The target was a thioesterase domain-containing protein from Pseudomonadota.

Target sequence: MFFSDDIKDVAPYNFVLARFEIDFFSSLSFPGTVRAGVGVLRVGKTSLLLKQALFNPARCVAEAYSTIVATDPATGRPRELGDALRMQFRRWLLGPERPQID

Starting nanobody, numbered sequentially along the chain: EVQLVESGGGLVQPGGSLRLSCAASGFTISSYAMAWFRQAPGKEREFVAESSRGGRTFYGASVVGRFTMSRDDSKNTVYLQMNSLRAEDTAVYYCAANRNPSSIFTYDYWGQGTLVTVSS

Here is the predicted structure of the unmutated complex.
């Protein structure tokens, strides 16, 4: 979830999908079950770059990249992400993570 | 067994250009998403660029329009062409690989980094 109840008191945002790119590594059949995963690759001024994937029980079957733009609901123009919201998205940044064991 | 080795870093003046290389061994880059990250002293690692398995590229906001990532599957190498360099681009640049079968949310392999210094 990109939003929490703690964000409801800030200026409202709509999020618009500006670009979506996907690669499939295996065919998907319908009906069937897949799991979806998402992470944040970049937090920009008004946008996010997401990295997404689909998994069947055995493997990753698709990988996608999405650009999402935050907009002002009243005007439809891009709106700069506030510091609180930027901090929440940064919690989901992909990158080198190593558990620290003391 | 698996290695990523970056090269091409150095000292450059503002406005200059550098080309970084990352040679991979122990795996075939054509099956991986390959990425560049950078880390300036006292700062968190920052996303610079990523090339998907199909060769599509994605850039960090601070470098878009100035940096170009490419891959050469025949040499098992990725490149980062850096143009119009600024003092803010000073960092250690790391090559990384994301392995689809294990996890798409972590980069499993990292190089040791190559230092780029932009200073007049």

Every structure and every statement about binding here comes from computational prediction, not from measurement.

The first mutant changed the nanobody's Asn100 to Pro, in CDR3, and computed binding went up. The asparagine had made no lasting contact, whereas the proline lay against the target's Cys60, although the binder's Ile104 lost touch with the target's Phe55. Proline restricts the backbone and may have steadied the loop. This mutant became the parent, the best design so far and the base for further changes.

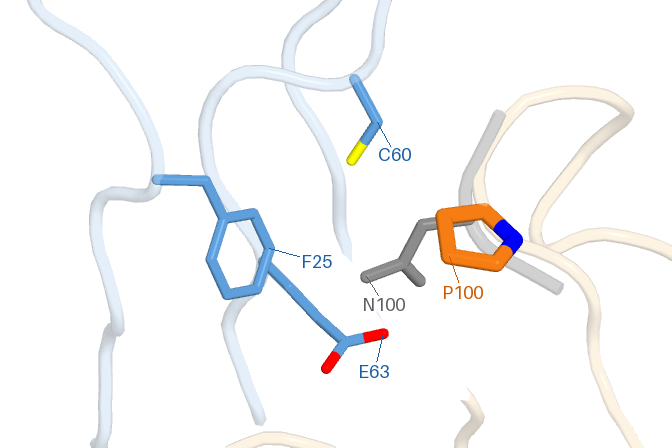
Asn100 to Pro near the target's Phe25, Cys60 and Glu63, with the old side chain gray, the new one orange and target residues blue. Each close-up shows one of several predicted models, with close polar atoms joined by dashes; the discussion ignores those that don't recur across predictions.

Ser31 to Asn in CDR1, combined with Asn98 to Met, Ser102 to Arg and Thr106 to Val in CDR3, raised computed binding. Met98 packed against the target's Lys51, where the asparagine had made a hydrogen bond. Unlike the serine, Arg102 reached the target, hydrogen-bonding to the backbone of Pro57 and Ala58 and resting on Ala58 and Arg59. Neither Asn31 nor Val106 held a contact. The gain could not be assigned to any one change, and all four were carried forward.

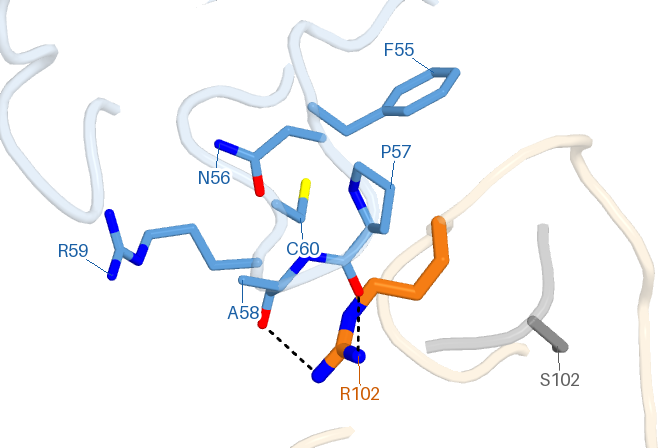
Ser102 to Arg beside target residues Pro57, Ala58 and Arg59, with the old binder laid onto the new pose.

With Phe105 to His, in CDR3, computed binding fell sharply. The phenylalanine had sat against the target's Gly37, Val38, Lys51, Gln52, Ala53 and Leu94, and the mutant could not be placed reliably. Glycine and alanine leave room on a strand surface for a large nonpolar ring, a space that the smaller, more polar histidine probably filled poorly.

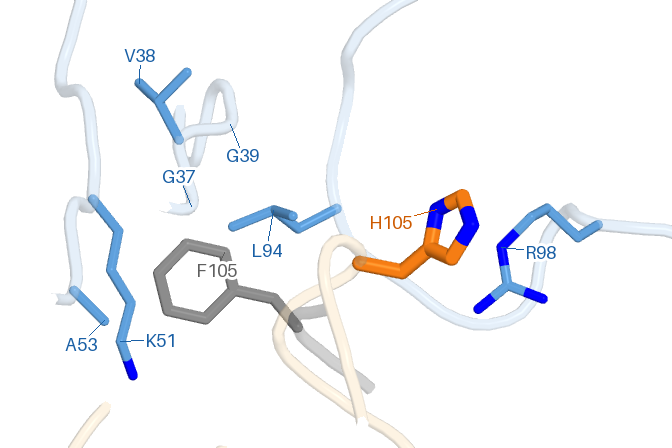
Phe105 to His among the target's Gly37, Val38, Lys51, Ala53 and Leu94.

Computed binding also dropped steeply for a mutant carrying Ala33 to Val, Ser52 to Arg, Arg53 to Tyr and Ser103 to Gly. In the parent's CDR2, Ser52 had packed on the target's Tyr65, while Arg53 lay on Phe25 and formed a salt bridge with Glu63. The binder's Ala33 and Ser103 had only grazed the target. Crowding near Tyr65 was plausible, but no dependable complex emerged, and the cause could not be isolated.

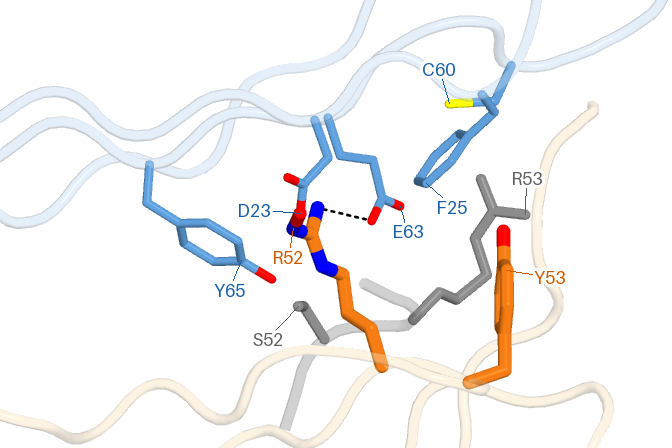
Ser52 to Arg and Arg53 to Tyr near the target's Phe25, Glu63 and Tyr65.

Ala33 to Met alone, in CDR1, sent computed binding far down. The alanine had just brushed the target's Lys51 and Tyr65, and with methionine the binding position became uncertain. That light contact may have reflected a tight space with room for only a small side chain.

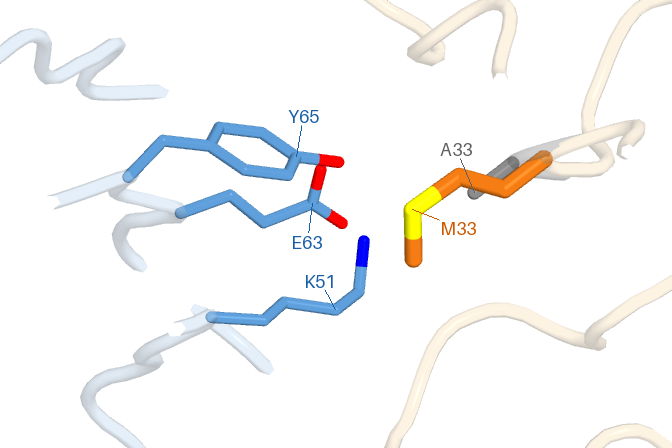
Ala33 to Met beside the target's Lys51, Glu63 and Tyr65.

The next mutant combined Glu50 to Tyr, Phe58 to Leu, Arg102 to Tyr and Phe105 to Glu, and computed binding went down heavily. In CDR2, Glu50 had made a salt bridge with the target's Lys51 and a hydrogen bond with Tyr65, and Phe58 had covered Glu21 and Tyr65. The CDR3 changes replaced the arginine that held the target's Pro57 to Arg59 stretch and put a charge in place of the ring at 105. No trustworthy pose resulted, and any of these changes could have contributed.

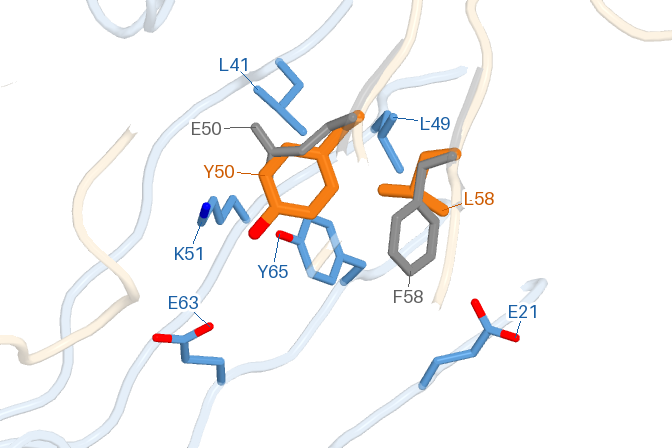
Phe58 to Leu and Glu50 to Tyr, laid onto the parent's pose near the target's Glu21, Lys51 and Tyr65.

Ser52 to Trp, Tyr59 to Met, Pro100 to His and Tyr107 to Asn together lowered computed binding greatly. Tryptophan added much bulk where the serine had met the target's Tyr65, and asparagine removed a CDR3 ring that had rested on the target's Leu94 and Gly95. The binder's Tyr59 and Pro100 had made only marginal contacts in this parent. The complex was too uncertain to separate the effects.

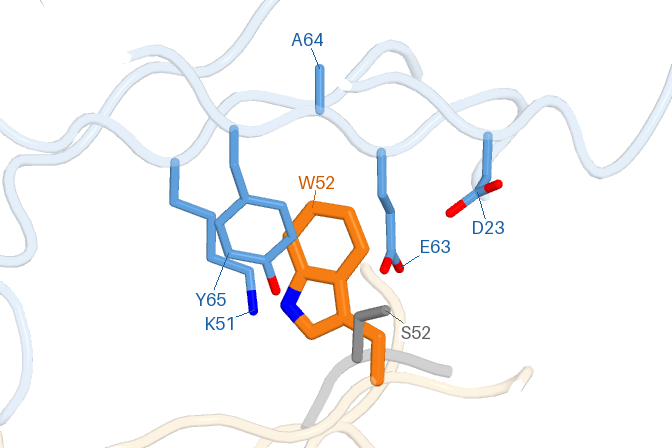
Ser52 to Trp, laid onto the parent's pose near the target's Lys51, Glu63 and Tyr65.

When Pro100 to Arg was tried alone, computed binding went down. The proline had only skimmed the target's Cys60 and Glu63, while the arginine packed on Phe25 and Cys60. Elsewhere, however, the binder's Arg56 lost its salt bridge to Asp23, Arg102 its hydrogen bond to Pro57, and Tyr107 its contact with Leu94. This suggested that proline mattered more for the loop's shape than for what it touched.

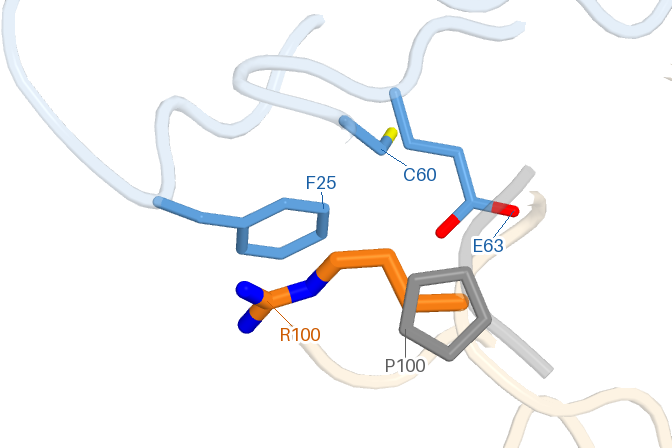
Pro100 to Arg near the target's Phe25, Cys60 and Glu63.

Arg56 to Asn, in CDR2, also reduced computed binding. The arginine had packed against the target's Asp23 and paired with its charge, whereas the asparagine lay on Glu21 and hydrogen-bonded to it. A neutral amide seemed a poorer partner for this acidic patch.

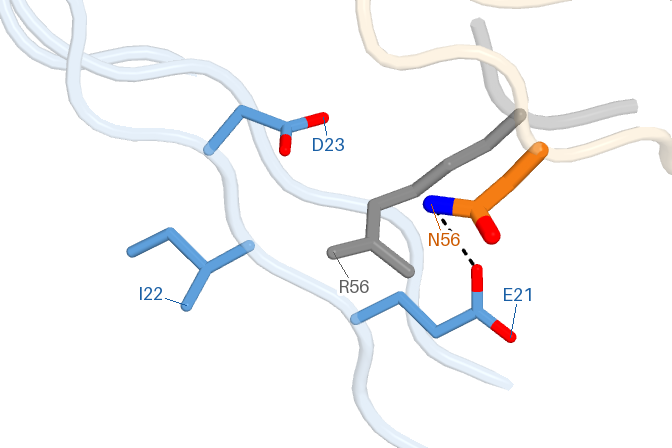
Arg56 to Asn facing the target's Glu21, Ile22 and Asp23.

Changing Arg53 to Phe brought a large fall in computed binding. The arginine had lain along the target's Phe25 and paired with Glu63. A ring might have been expected to suit Phe25, but the mutant found no convincing placement, perhaps because a broad, rigid side chain did not fit there.

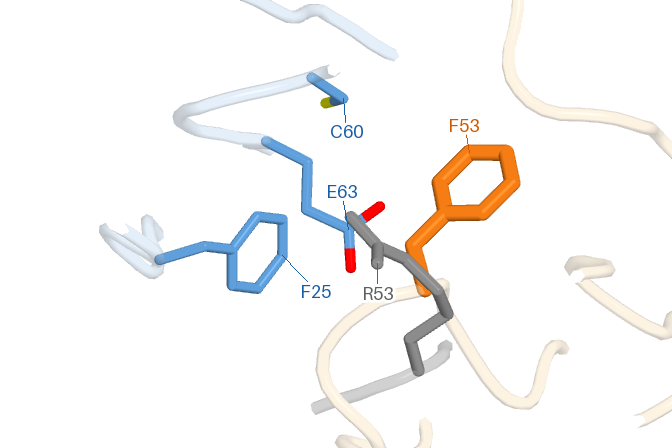
Arg53 to Phe beside the target's Phe25, Cys60 and Glu63.

With Arg53 to Met, computed binding rose strongly. Methionine gave up the salt bridge but packed on both Phe25 and Glu63 of the target, and its backbone hydrogen-bonded to Glu63. The framework's Arg45 gained a hydrogen bond to the backbone of the target's Gly95. The binder's Glu50 now packed on Lys51, though it also came close to the like-charged Glu63. Taken with the phenylalanine result, this implied that position 53 favored a slender, flexible chain and did not need a charge. This mutant became the parent.

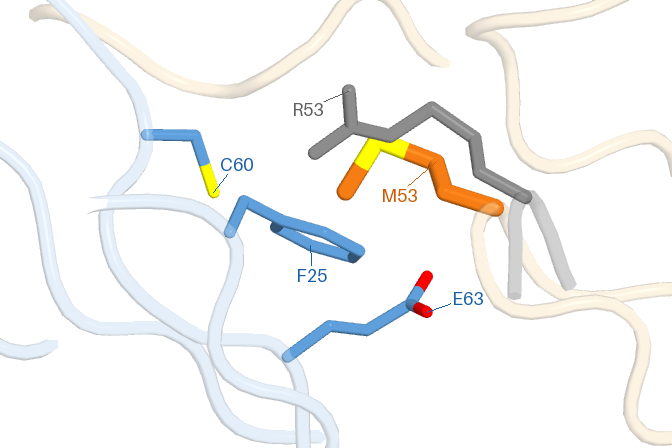
Arg53 to Met beside the target's Phe25, Cys60 and Glu63.

Glu50 to Ile drove computed binding steeply down. The change removed the repulsion from the target's Glu63, but also the salt bridge to Lys51 and the hydrogen bond to Tyr65, and the complex was no longer well defined. Those polar partners apparently outweighed the nearby like charge.

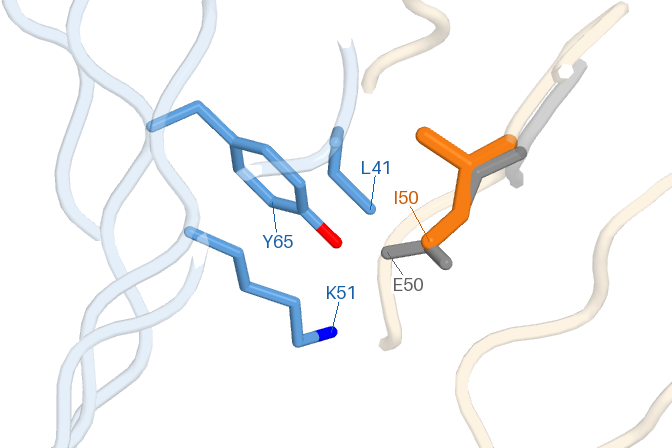
Glu50 to Ile near the target's Leu41, Lys51 and Tyr65.

Phe105 to Glu, this time alone, caused a severe drop in computed binding. The ring's contacts with the target's Gly37, Val38, Ala53 and Leu94 gave way to an unreliable pose. Although the target's Lys51 bordered the site, burying a carboxylate on this mostly nonpolar surface was probably costly, consistent with the histidine result.

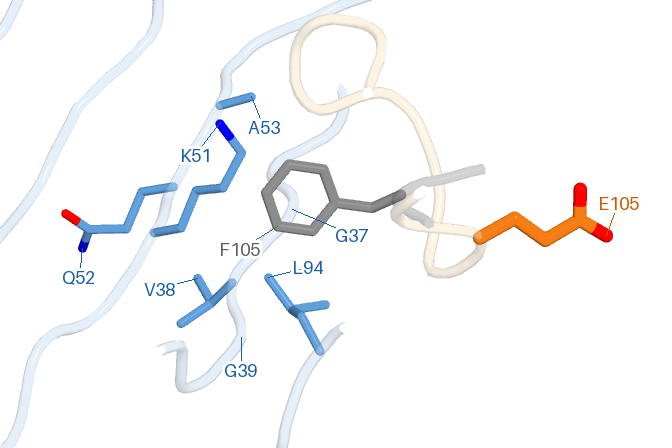
Phe105 to Glu, laid onto the parent's pose among the target's Gly37, Val38, Lys51, Ala53 and Leu94.

For Arg56 to Glu, computed binding went down a long way. In this parent the arginine had formed salt bridges with the target's Glu21 and Asp23, and the mutant could not be docked with any certainty. A neutral residue had hurt and a negative one hurt more, as expected if the patch called for positive charge.

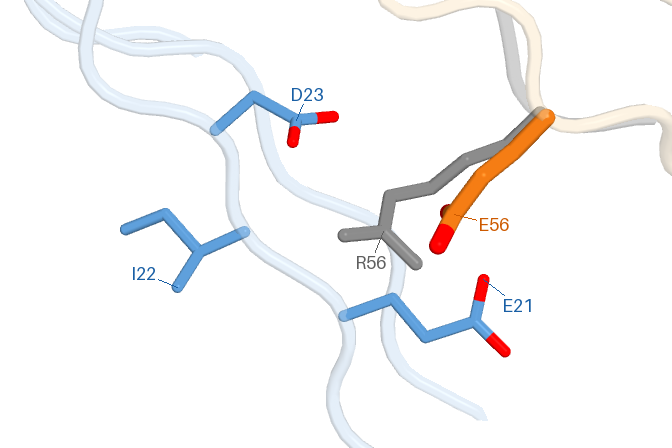
Arg56 to Glu, laid onto the parent's pose opposite the target's Glu21 and Asp23.

Arg102 to Asn cut computed binding sharply. The arginine had packed on the target's Pro57 and Ala58, while the shorter asparagine held no contact, and a new touch between the binder's Met53 and the target's Cys60 did not compensate. Reach seemed important here, though the lost contacts alone hardly explained so large a fall.

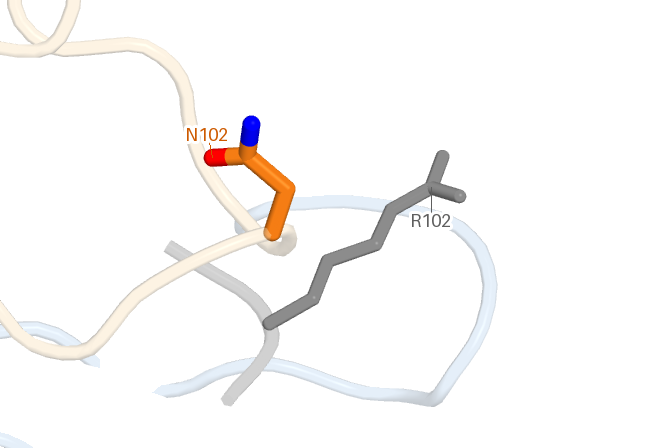
Arg102 to Asn, with the old binder laid onto the new pose and no target residue near enough to draw.

After Phe58 to Val, computed binding declined. The ring had spanned the target's Glu21, Leu49 and Tyr65, but valine reached only Tyr65. The binder's Arg45 and Tyr59 also lost hydrogen bonds, to the target's Gly95 and Arg42 respectively. New contacts, including a salt bridge from the binder's Glu46 to Arg42, evidently did not make up for the smaller side chain.

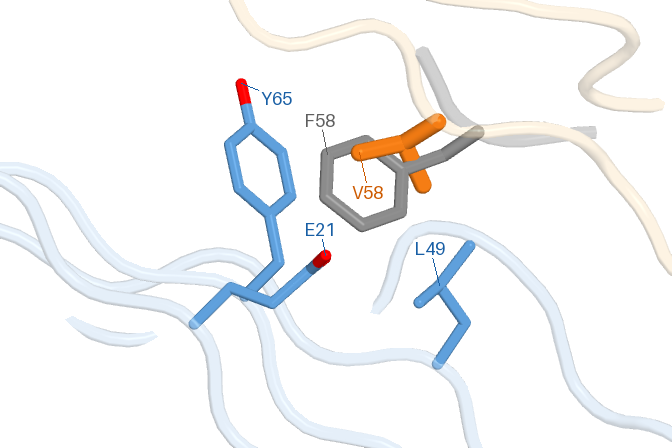
Phe58 to Val near the target's Glu21, Leu49 and Tyr65.

A mutant with Ser52 to Thr, Gly54 to Arg, Pro101 to Gly and Arg102 to Ser showed a large decrease in computed binding. In the parent, Ser52 had met the target's Tyr65, the Gly54 backbone had hydrogen-bonded to Glu63, and Pro101 had packed on Phe55 and Cys60. No credible pose remained. Shortening Arg102 was a likely contributor, given the asparagine result, but the other changes could also have mattered.

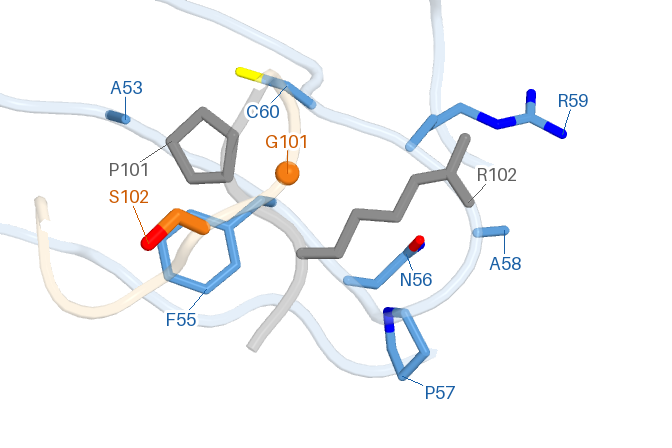
Arg102 to Ser and Pro101 to Gly, laid onto the parent's pose near the target's Phe55, Pro57, Ala58 and Cys60.

Tyr107 to Leu took computed binding far below the parent's. The tyrosine had lain across the target's Leu41, Leu94 and Gly95, and the mutant's position was left unresolved. Nonpolar character alone seemed insufficient where a long, flat ring had fitted.

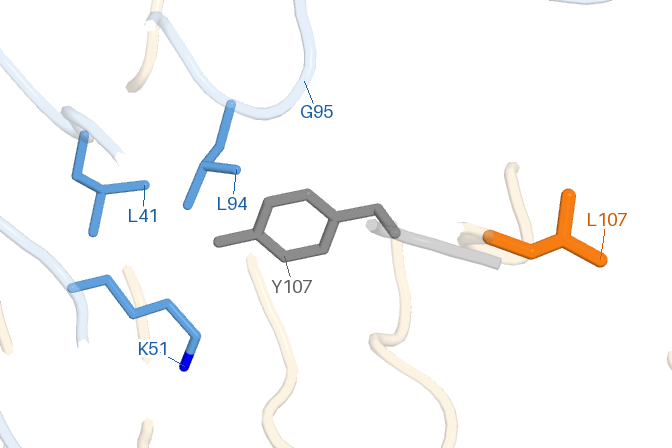
Tyr107 to Leu, laid onto the parent's pose near the target's Leu41, Leu94 and Gly95.

The best design overall was the Arg53 to Met mutant, which also carried Asn31, Met98, Pro100, Arg102 and Val106. Its computed binding was far above that of the starting nanobody, and its interface was predicted with confidence.

Final sequence: EVQLVESGGGLVQPGGSLRLSCAASGFTISNYAMAWFRQAPGKEREFVAESSMGGRTFYGASVVGRFTMSRDDSKNTVYLQMNSLRAEDTAVYYCAAMRPPRSIFVYDYWGQGTLVTVSS

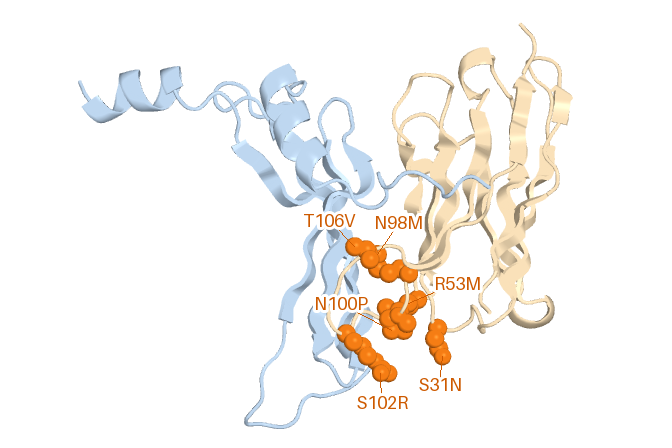
The final complex, with the target pale blue, the binder pale orange and the side chains that differ from the start as orange spheres.

Overall, the predictions favored aromatic rings on the target's nonpolar surfaces: the binder's Phe105 over Gly37, Val38 and Ala53, Tyr107 by Leu41 and Leu94, and Phe58 across Leu49 and Tyr65. They favored complementary charges, with the binder's Glu50 facing Lys51 and Arg56 facing Glu21 and Asp23. They also preferred a flexible methionine at 53 against the target's Phe25, proline at 100, and a long arginine at 102 reaching the target's Pro57 and Ala58. They disfavored polar residues at 105, smaller side chains at 58, 102 and 107, a ring at 53, loss or reversal of charge at 50 or 56, and bulk at 33. Enlarging Ser52 was also suspect, though it was only tried alongside other changes.